Scientist: An arginine stands on a helix of our target, an ABC transporter substrate-binding protein from Acidithiobacillus, and we have a nanobody aimed at the site around it.

The target's sequence is: MREIARLTLGPDYTKLEPFQKQVFQELLTQYTAASFTRHFNNGKAAKRIAGVQSLSPTTAAVLTRLQTEGGKRHTLDYVLMRDPNHSWQIVNVVADGVSDLSLKRDKYAAEFAKGGFPRLVTKMRAEITHLAG

The starting nanobody is: QVQLQESGGGLVQAGGSLRLSCTTSGLTKFLSDVSWFRQAPGEEREFVGAIRWSGSRTDYADSVKGRFTISRDNAKNTFYLQMNSLKTEDTAVYYCAALLFGNVDRREEYQYWGQGTQVTVSS

Predicted starting complex, target first:
Amino acid sequence: MREIARLTLGPDYTKLEPFQKQVFQELLTQYTAASFTRHFNNGKAAKRIAGVQSLSPTTAAVLTRLQTEGGKRHTLDYVLMRDPNHSWQIVNVVADGVSDLSLKRDKYAAEFAKGGFPRLVTKMRAEITHLAG
Amino acid sequence: QVQLQESGGGLVQAGGSLRLSCTTSGLTKFLSDVSWFRQAPGEEREFVGAIRWSGSRTDYADSVKGRFTISRDNAKNTFYLQMNSLKTEDTAVYYCAALLFGNVDRREEYQYWGQGTQVTVSS
């Protein structure tokens, strides 16, 4: 999680004190878990794996296709990174061509610029509550 | 995979302008940024600038701010580096690179690189 947290917050991660890094890592873990639960357990949509694509020696995408009860079709492509211990972790979801990671990076940088770490924490907690709810 | 191909390099007088192109192909929908790096003889590859894959944001090294501009075409397959007010210290091989995720200015985080194009600025 430490590497994923650094990649998600980008240059602002180096500005954090050690305890702030720990808080951010925990919030990102909670966000990832809530987001994962929402996408896999929430709703009655039919979902299938359409394929797996290698992106680099340590990165792959799992392509999924989703059809809702209303007949609408969606794509959910999960980007996974292999950590040094050979475990795979989801680092991004590309939903209908929109990257969740890109949106988080831009949003977190904006919140950090507006009010530093306290403002970022407030925003992340609100998002986690919304995803769980 | 993603393939990157640079073009547009050459010889130019100091004070002049040059535009480099980077054509992207392959599995580009997972990219977060496309960036330019450069490497002068005997030096390490250094960050020049980056553009969000969507085109919504650009970032530049301090040494090129105000002189270099990164843009993308409407078809989203080609990215440009417009270099104005060129100086002899801009002489380098220029590389296009693509990022899945990470810090745009850290060369070790980029997964895909072009072959490079030579830019030479004469006094």

How do they meet?

Colleague: Numbering each chain sequentially, without an antibody scheme, that arginine is target R105. All three of the binder's CDR loops approach it, while CDR1 and CDR3 also cover a largely hydrophobic strand surface. These structures and binding effects are computed, not measured, and may be mistaken.

Scientist: Taking that nanobody as the current lead, would R52K be a stronger or a weaker candidate?

Colleague: Neither; it is predicted to be equivalent, so R52 stays. In CDR2, R52 forms a salt bridge with target D106 but lies near the positive target R105. Lysine only grazes target S102 and D106. Binder N103 gains a hydrogen bond to R105 while binder D33 loses its salt bridge there, so gains and losses may cancel.

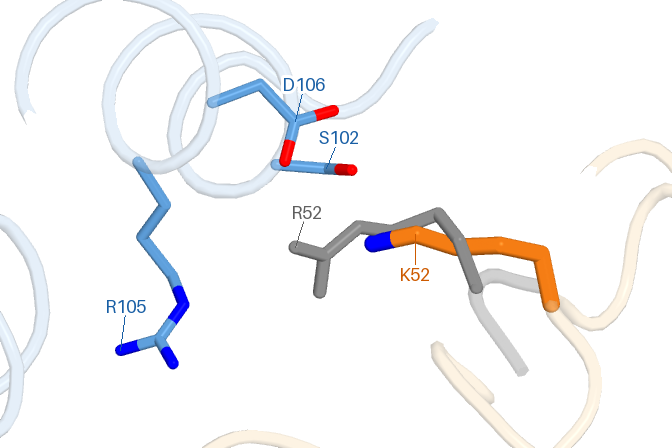
R52K beside target S102, R105 and D106, with the old side chain gray, the new one orange and target residues blue. Only one of the repeated predictions is pictured each time, with dashes for its possible hydrogen bonds; the text goes by what most predictions agree on, which may be fewer bonds.

Scientist: What happens to binding if we go with L100Q?

Colleague: Predicted binding gets weaker. L100 in CDR3 rests against target L55 and T59, and the glutamine variant cannot be placed reliably. A polar amide probably suits that patch less well than leucine.

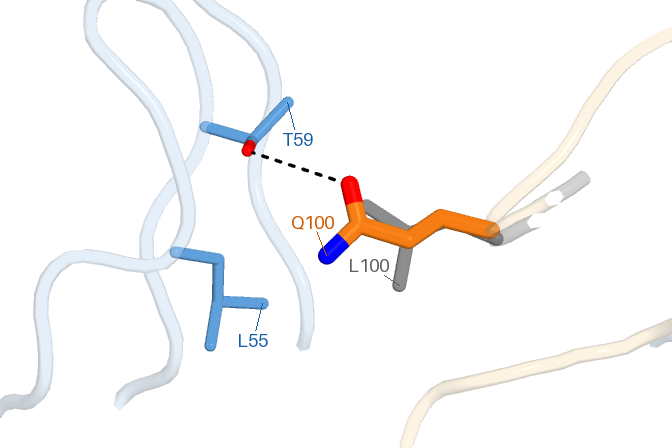
L100Q with target L55 and T59.

Scientist: Does L27F/R106G hurt binding?

Colleague: Yes, badly, in the prediction. L27 in CDR1 contacts target Q53, while R106 in CDR3 sits near the like-charged target R6. Any relief from that repulsion seems outweighed, but without a dependable structure, neither substitution can be singled out.

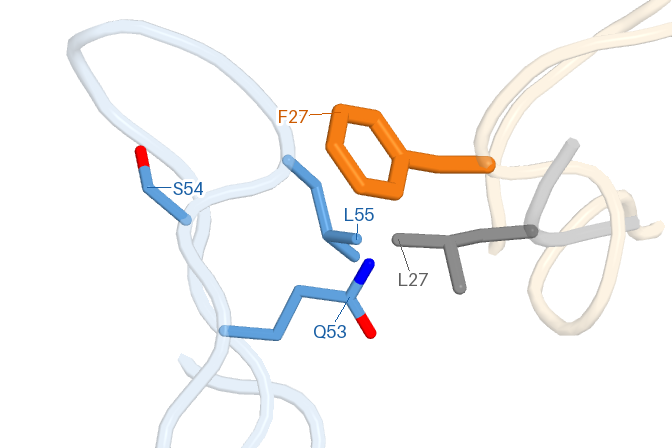
L27F with target Q53, S54 and L55.

Scientist: Briefly: F101Y and binding?

Colleague: No real effect is predicted, so F101 stays. Either ring at this CDR3 position lies against target L7, M81 and V91. Tyrosine loses the contact with target T59, but its hydroxyl appears tolerated.

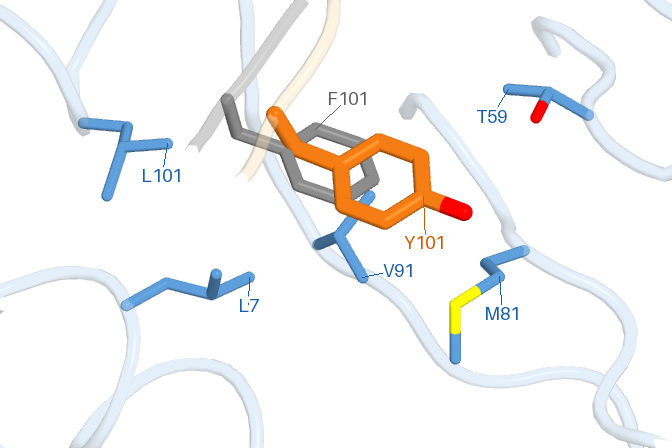
F101Y among target L7, T59, M81 and V91.

Scientist: Would F30L/G102F make the binder better?

Colleague: Probably not; it looks far worse, and its placement is uncertain. F30 in CDR1 spreads over target L55, A61, D77, V79 and V94, and the backbone of G102 in CDR3 hydrogen-bonds to target R105. Losing the broad ring, crowding the glycine's position, or both could be responsible.

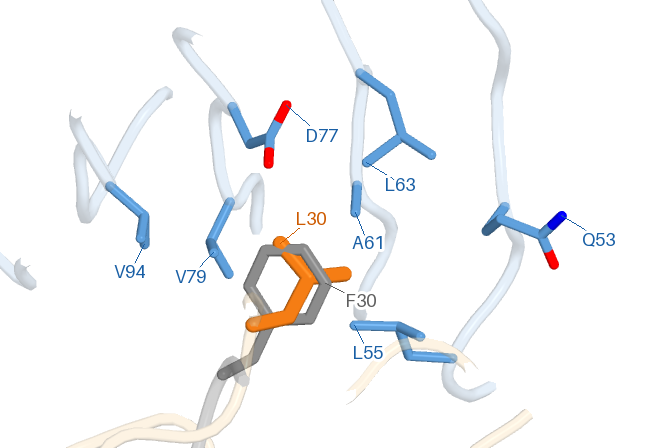
F30L among target L55, A61, D77, V79 and V94.

Scientist: Is S32R/Y112Q a stronger or a weaker candidate?

Colleague: Much weaker, by the prediction, with no trustworthy arrangement. S32 in CDR1 hydrogen-bonds to target R105, and Y112 in CDR3 to the backbone of target L55. The new arginine might repel R105, and glutamine might not reach that backbone; this round cannot separate the two.

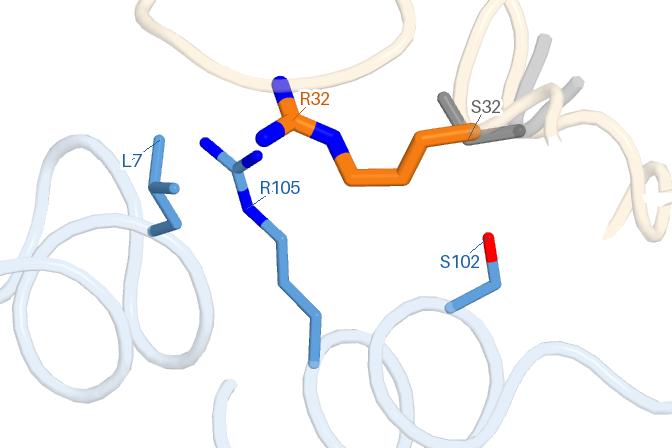
S32R with target L7, S102 and R105.

Scientist: What happens to binding with N103K?

Colleague: It is expected to weaken. N103 in CDR3 lies against G10 in a target loop. The variant's position is unclear, but a longer, positive side chain may fit poorly near target R6.

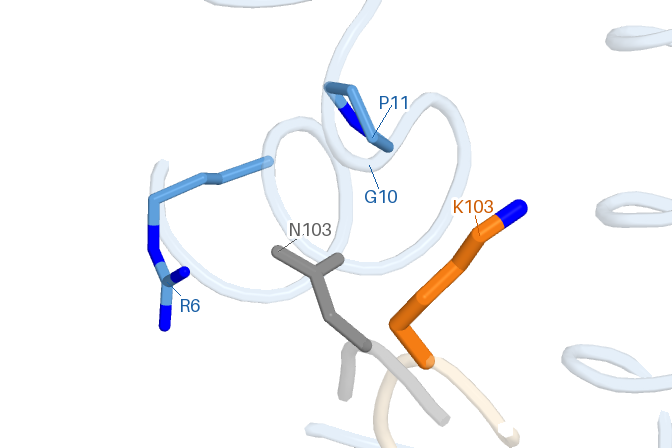
N103K with target R6, G10 and P11.

Scientist: Does F30Y/F101I hurt binding?

Colleague: No, it is predicted to help, and it replaces the starting design as the current lead. Binder Y30 keeps the ring's packing and adds a hydrogen bond to target D77. Binder I101 still meets target L7, M81 and V91, though not T59, and binder K29 is no longer close to the like-charged target R65. The hydrogen bond is a plausible cause, but neither substitution is tested alone.

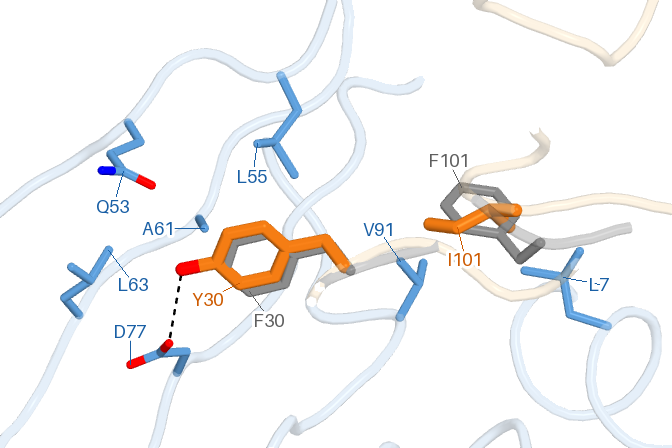
F30Y/F101I with target L7, L55, A61, D77 and V91.

Scientist: Briefly: Y30M and binding?

Colleague: It sharply impairs predicted binding, leaving no reliable structure. Methionine is hydrophobic, but lacks the flat ring that covers the target's strands and the hydroxyl that reaches target D77. Shape seems to matter here.

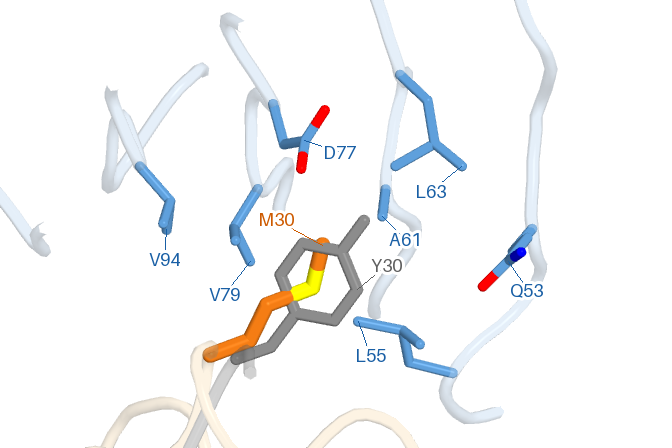
Y30M among target L55, A61, D77, V79 and V94.

Scientist: Would I101V make the binder better?

Colleague: Probably not; it looks unchanged, and I101 stays. Valine reaches the same target residues, L7, M81 and V91, and binder E109 gains a salt bridge with target R6. This patch apparently accepts hydrophobic side chains of several sizes.

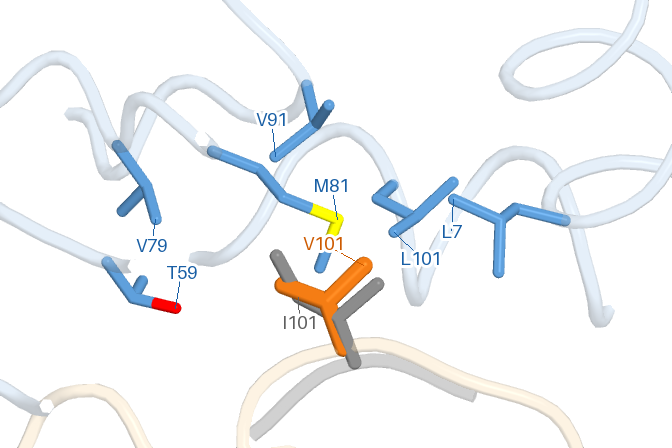
I101V among target L7, M81 and V91.

Scientist: Would L27Y/Y30V be stronger or weaker?

Colleague: Weaker, the prediction suggests. Binder V30 keeps only target L55 and V79. Binder Y27 extends beyond target Q53 to L55, A61 and L63, and takes over the hydrogen bond to D77. The relocated tyrosine seems to compensate only partly, with neither residue covering target V94.

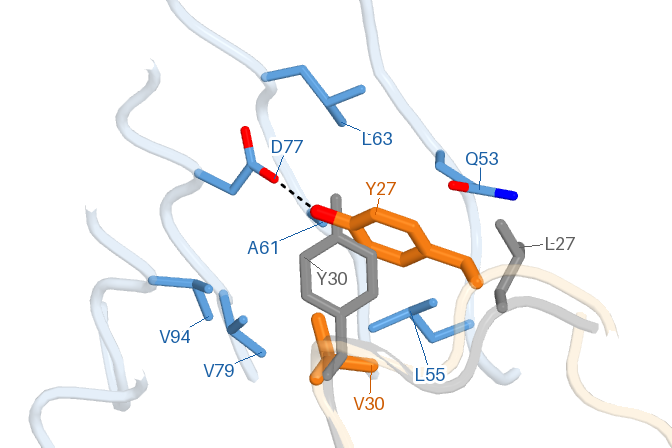
L27Y/Y30V with target Q53, L55, L63, D77 and V79.

Scientist: What happens if we go with G102M?

Colleague: Computed binding gets much weaker, and the variant cannot be positioned with confidence. Binder G102 only brushes target L7 and R105 in the current lead, so lost contacts explain little. The loop may need glycine's small size or backbone freedom, which would also fit the round containing G102F.

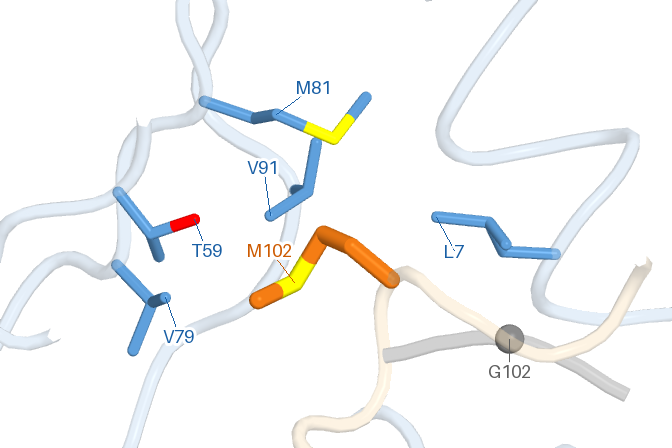
G102M with target L7, T59, M81 and V91.

Scientist: Does S32L hurt binding?

Colleague: No, it helps in the prediction, and it joins the current lead. Binder S32 by now scarcely reaches target S102 and R105, whereas leucine settles against L101 on the target helix, probably burying more hydrophobic surface. Binder N103 also regains target G10, and binder E109 pairs with target R6.

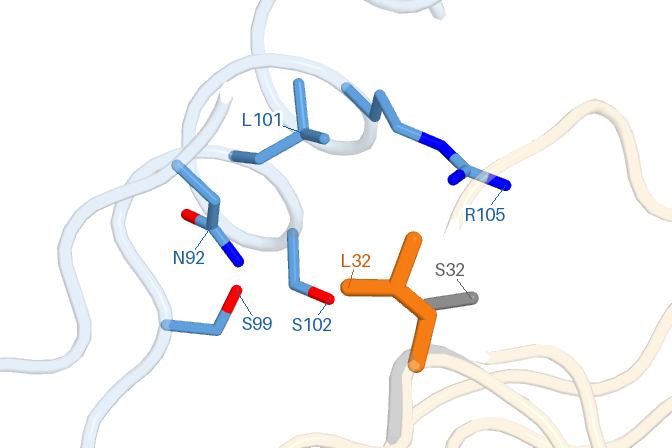
S32L with target L101, S102 and R105.

Scientist: Briefly: V104E and binding?

Colleague: It impairs modelled binding. V104 in CDR3 hardly contacts target R105, while glutamate lies against target E3, possibly an unfavorable meeting of acids. Binder L32 and R52 gain contacts with target L7 and R105, respectively, but the G10 contact and R6 salt bridge just described disappear.

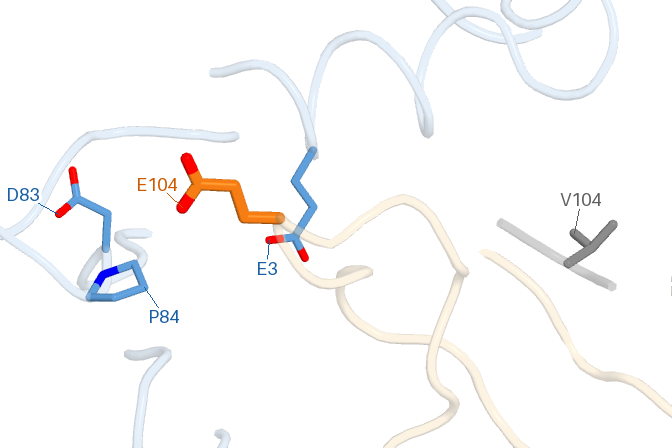
V104E with target E3, D83 and P84, the old binder laid onto the new pose.

Scientist: Would R52E/S54D make the binder better?

Colleague: Probably, yes, and both CDR2 substitutions enter the current lead. Binder position 52 swaps partners: glutamate forms a salt bridge with target R105 and now has target D106 as its like-charged neighbor. Binder D54, like the serine before it, makes no consistent contact, while binder L27 gains target L55. Pairing with R105 may be the better trade, though that effect is not isolated.

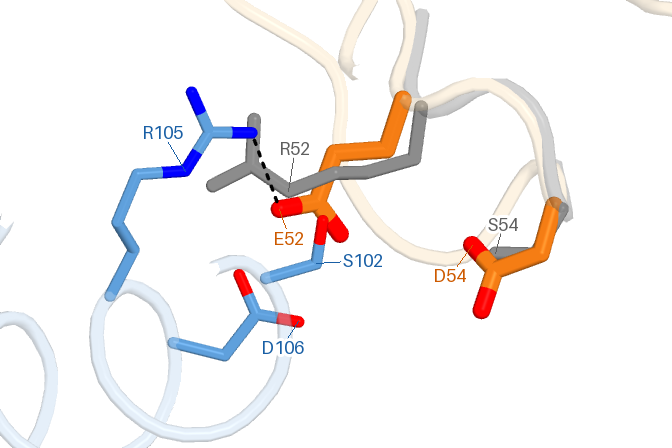
R52E/S54D with target S102, R105 and D106.

Scientist: Is K29L/S56Y a stronger or a weaker candidate?

Colleague: Far weaker, as predicted binding goes, and its geometry is uncertain. K29 in CDR1 forms a salt bridge with target D77, despite again lying near target R65, and leucine cannot make that bridge. S56 in CDR2 only skims target D106, where tyrosine might be too bulky. Either could contribute.

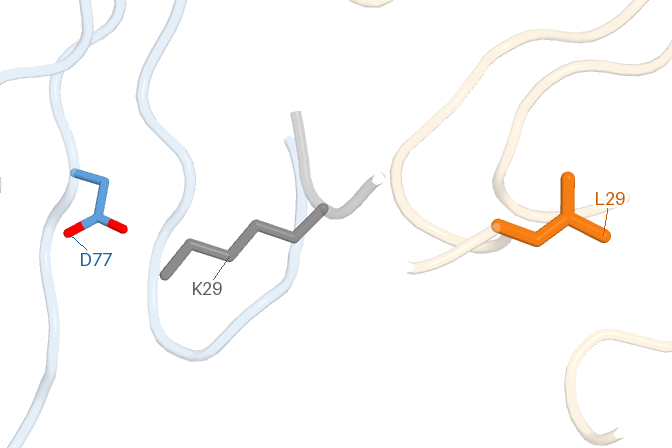
K29L with target D77, the variant laid onto the earlier design's pose.

Scientist: What happens to binding with L100S/Q111H?

Colleague: It is predicted to fall steeply. Binder S100 gives up target L55 and T59 and merely grazes target L7, while position 111, also in CDR3, has no stable contact either way. The binder shifts: its L32 gains target L7 and R105, but its Y30 loses packing against target D77, its I101 leaves L7, and its D54 approaches the negative target D106. Losing leucine is the likelier cause, given L100Q, though histidine may contribute.

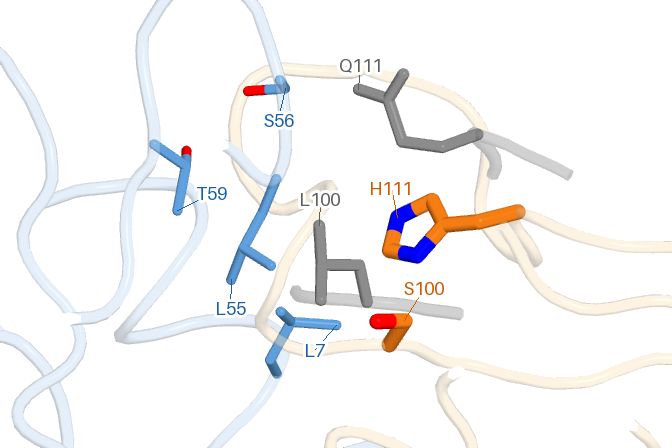
L100S/Q111H with target L7, L55, S56 and T59.

Scientist: Which design comes out best overall?

Colleague: The one carrying F30Y/S32L/R52E/S54D/F101I. It is predicted to bind far better than the start, with a confidently modelled interface.

Its sequence is: QVQLQESGGGLVQAGGSLRLSCTTSGLTKYLLDVSWFRQAPGEEREFVGAIEWDGSRTDYADSVKGRFTISRDNAKNTFYLQMNSLKTEDTAVYYCAALLIGNVDRREEYQYWGQGTQVTVSS

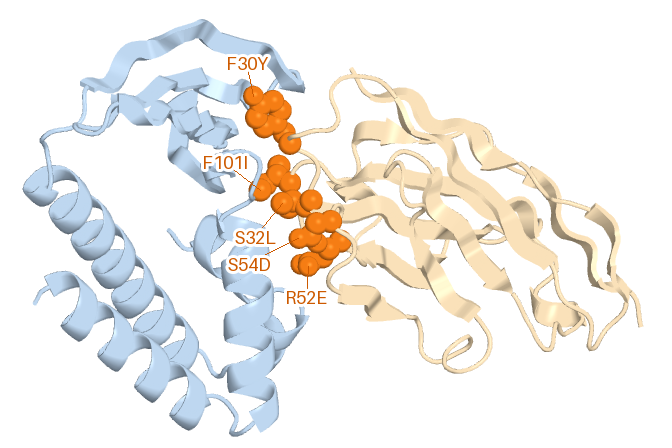
The whole final complex, with the target pale blue, the binder pale orange and side chains that differ from the start as orange spheres.

Scientist: So what does this target want from a binder?

Colleague: The predictions favor a hydrophobic center with matched charges around it. Binder position 30 does best with an aromatic ring over the target's strands, and tyrosine can also bond to target D77. Leucine suits binder position 100, against target L55 and T59, and position 32, against target L101. Binder position 101 is more permissive, accepting aromatic or branched side chains against target L7, M81 and V91.

Around that center, the best design pairs binder D33 and E52 with target R105, binder K29 with target D77, binder R57 with target D106, and binder E109 with target R6, though their individual worth is not established.

On the binder, the predictions argue against nonaromatic residues at 30, polar ones at 100, bulk in place of G102, lysine at 103 and glutamate at 104. Aromatics at 27 or 56, arginine at 32, and replacing K29, R106 or Y112 also call for caution, although that evidence comes only from paired substitutions.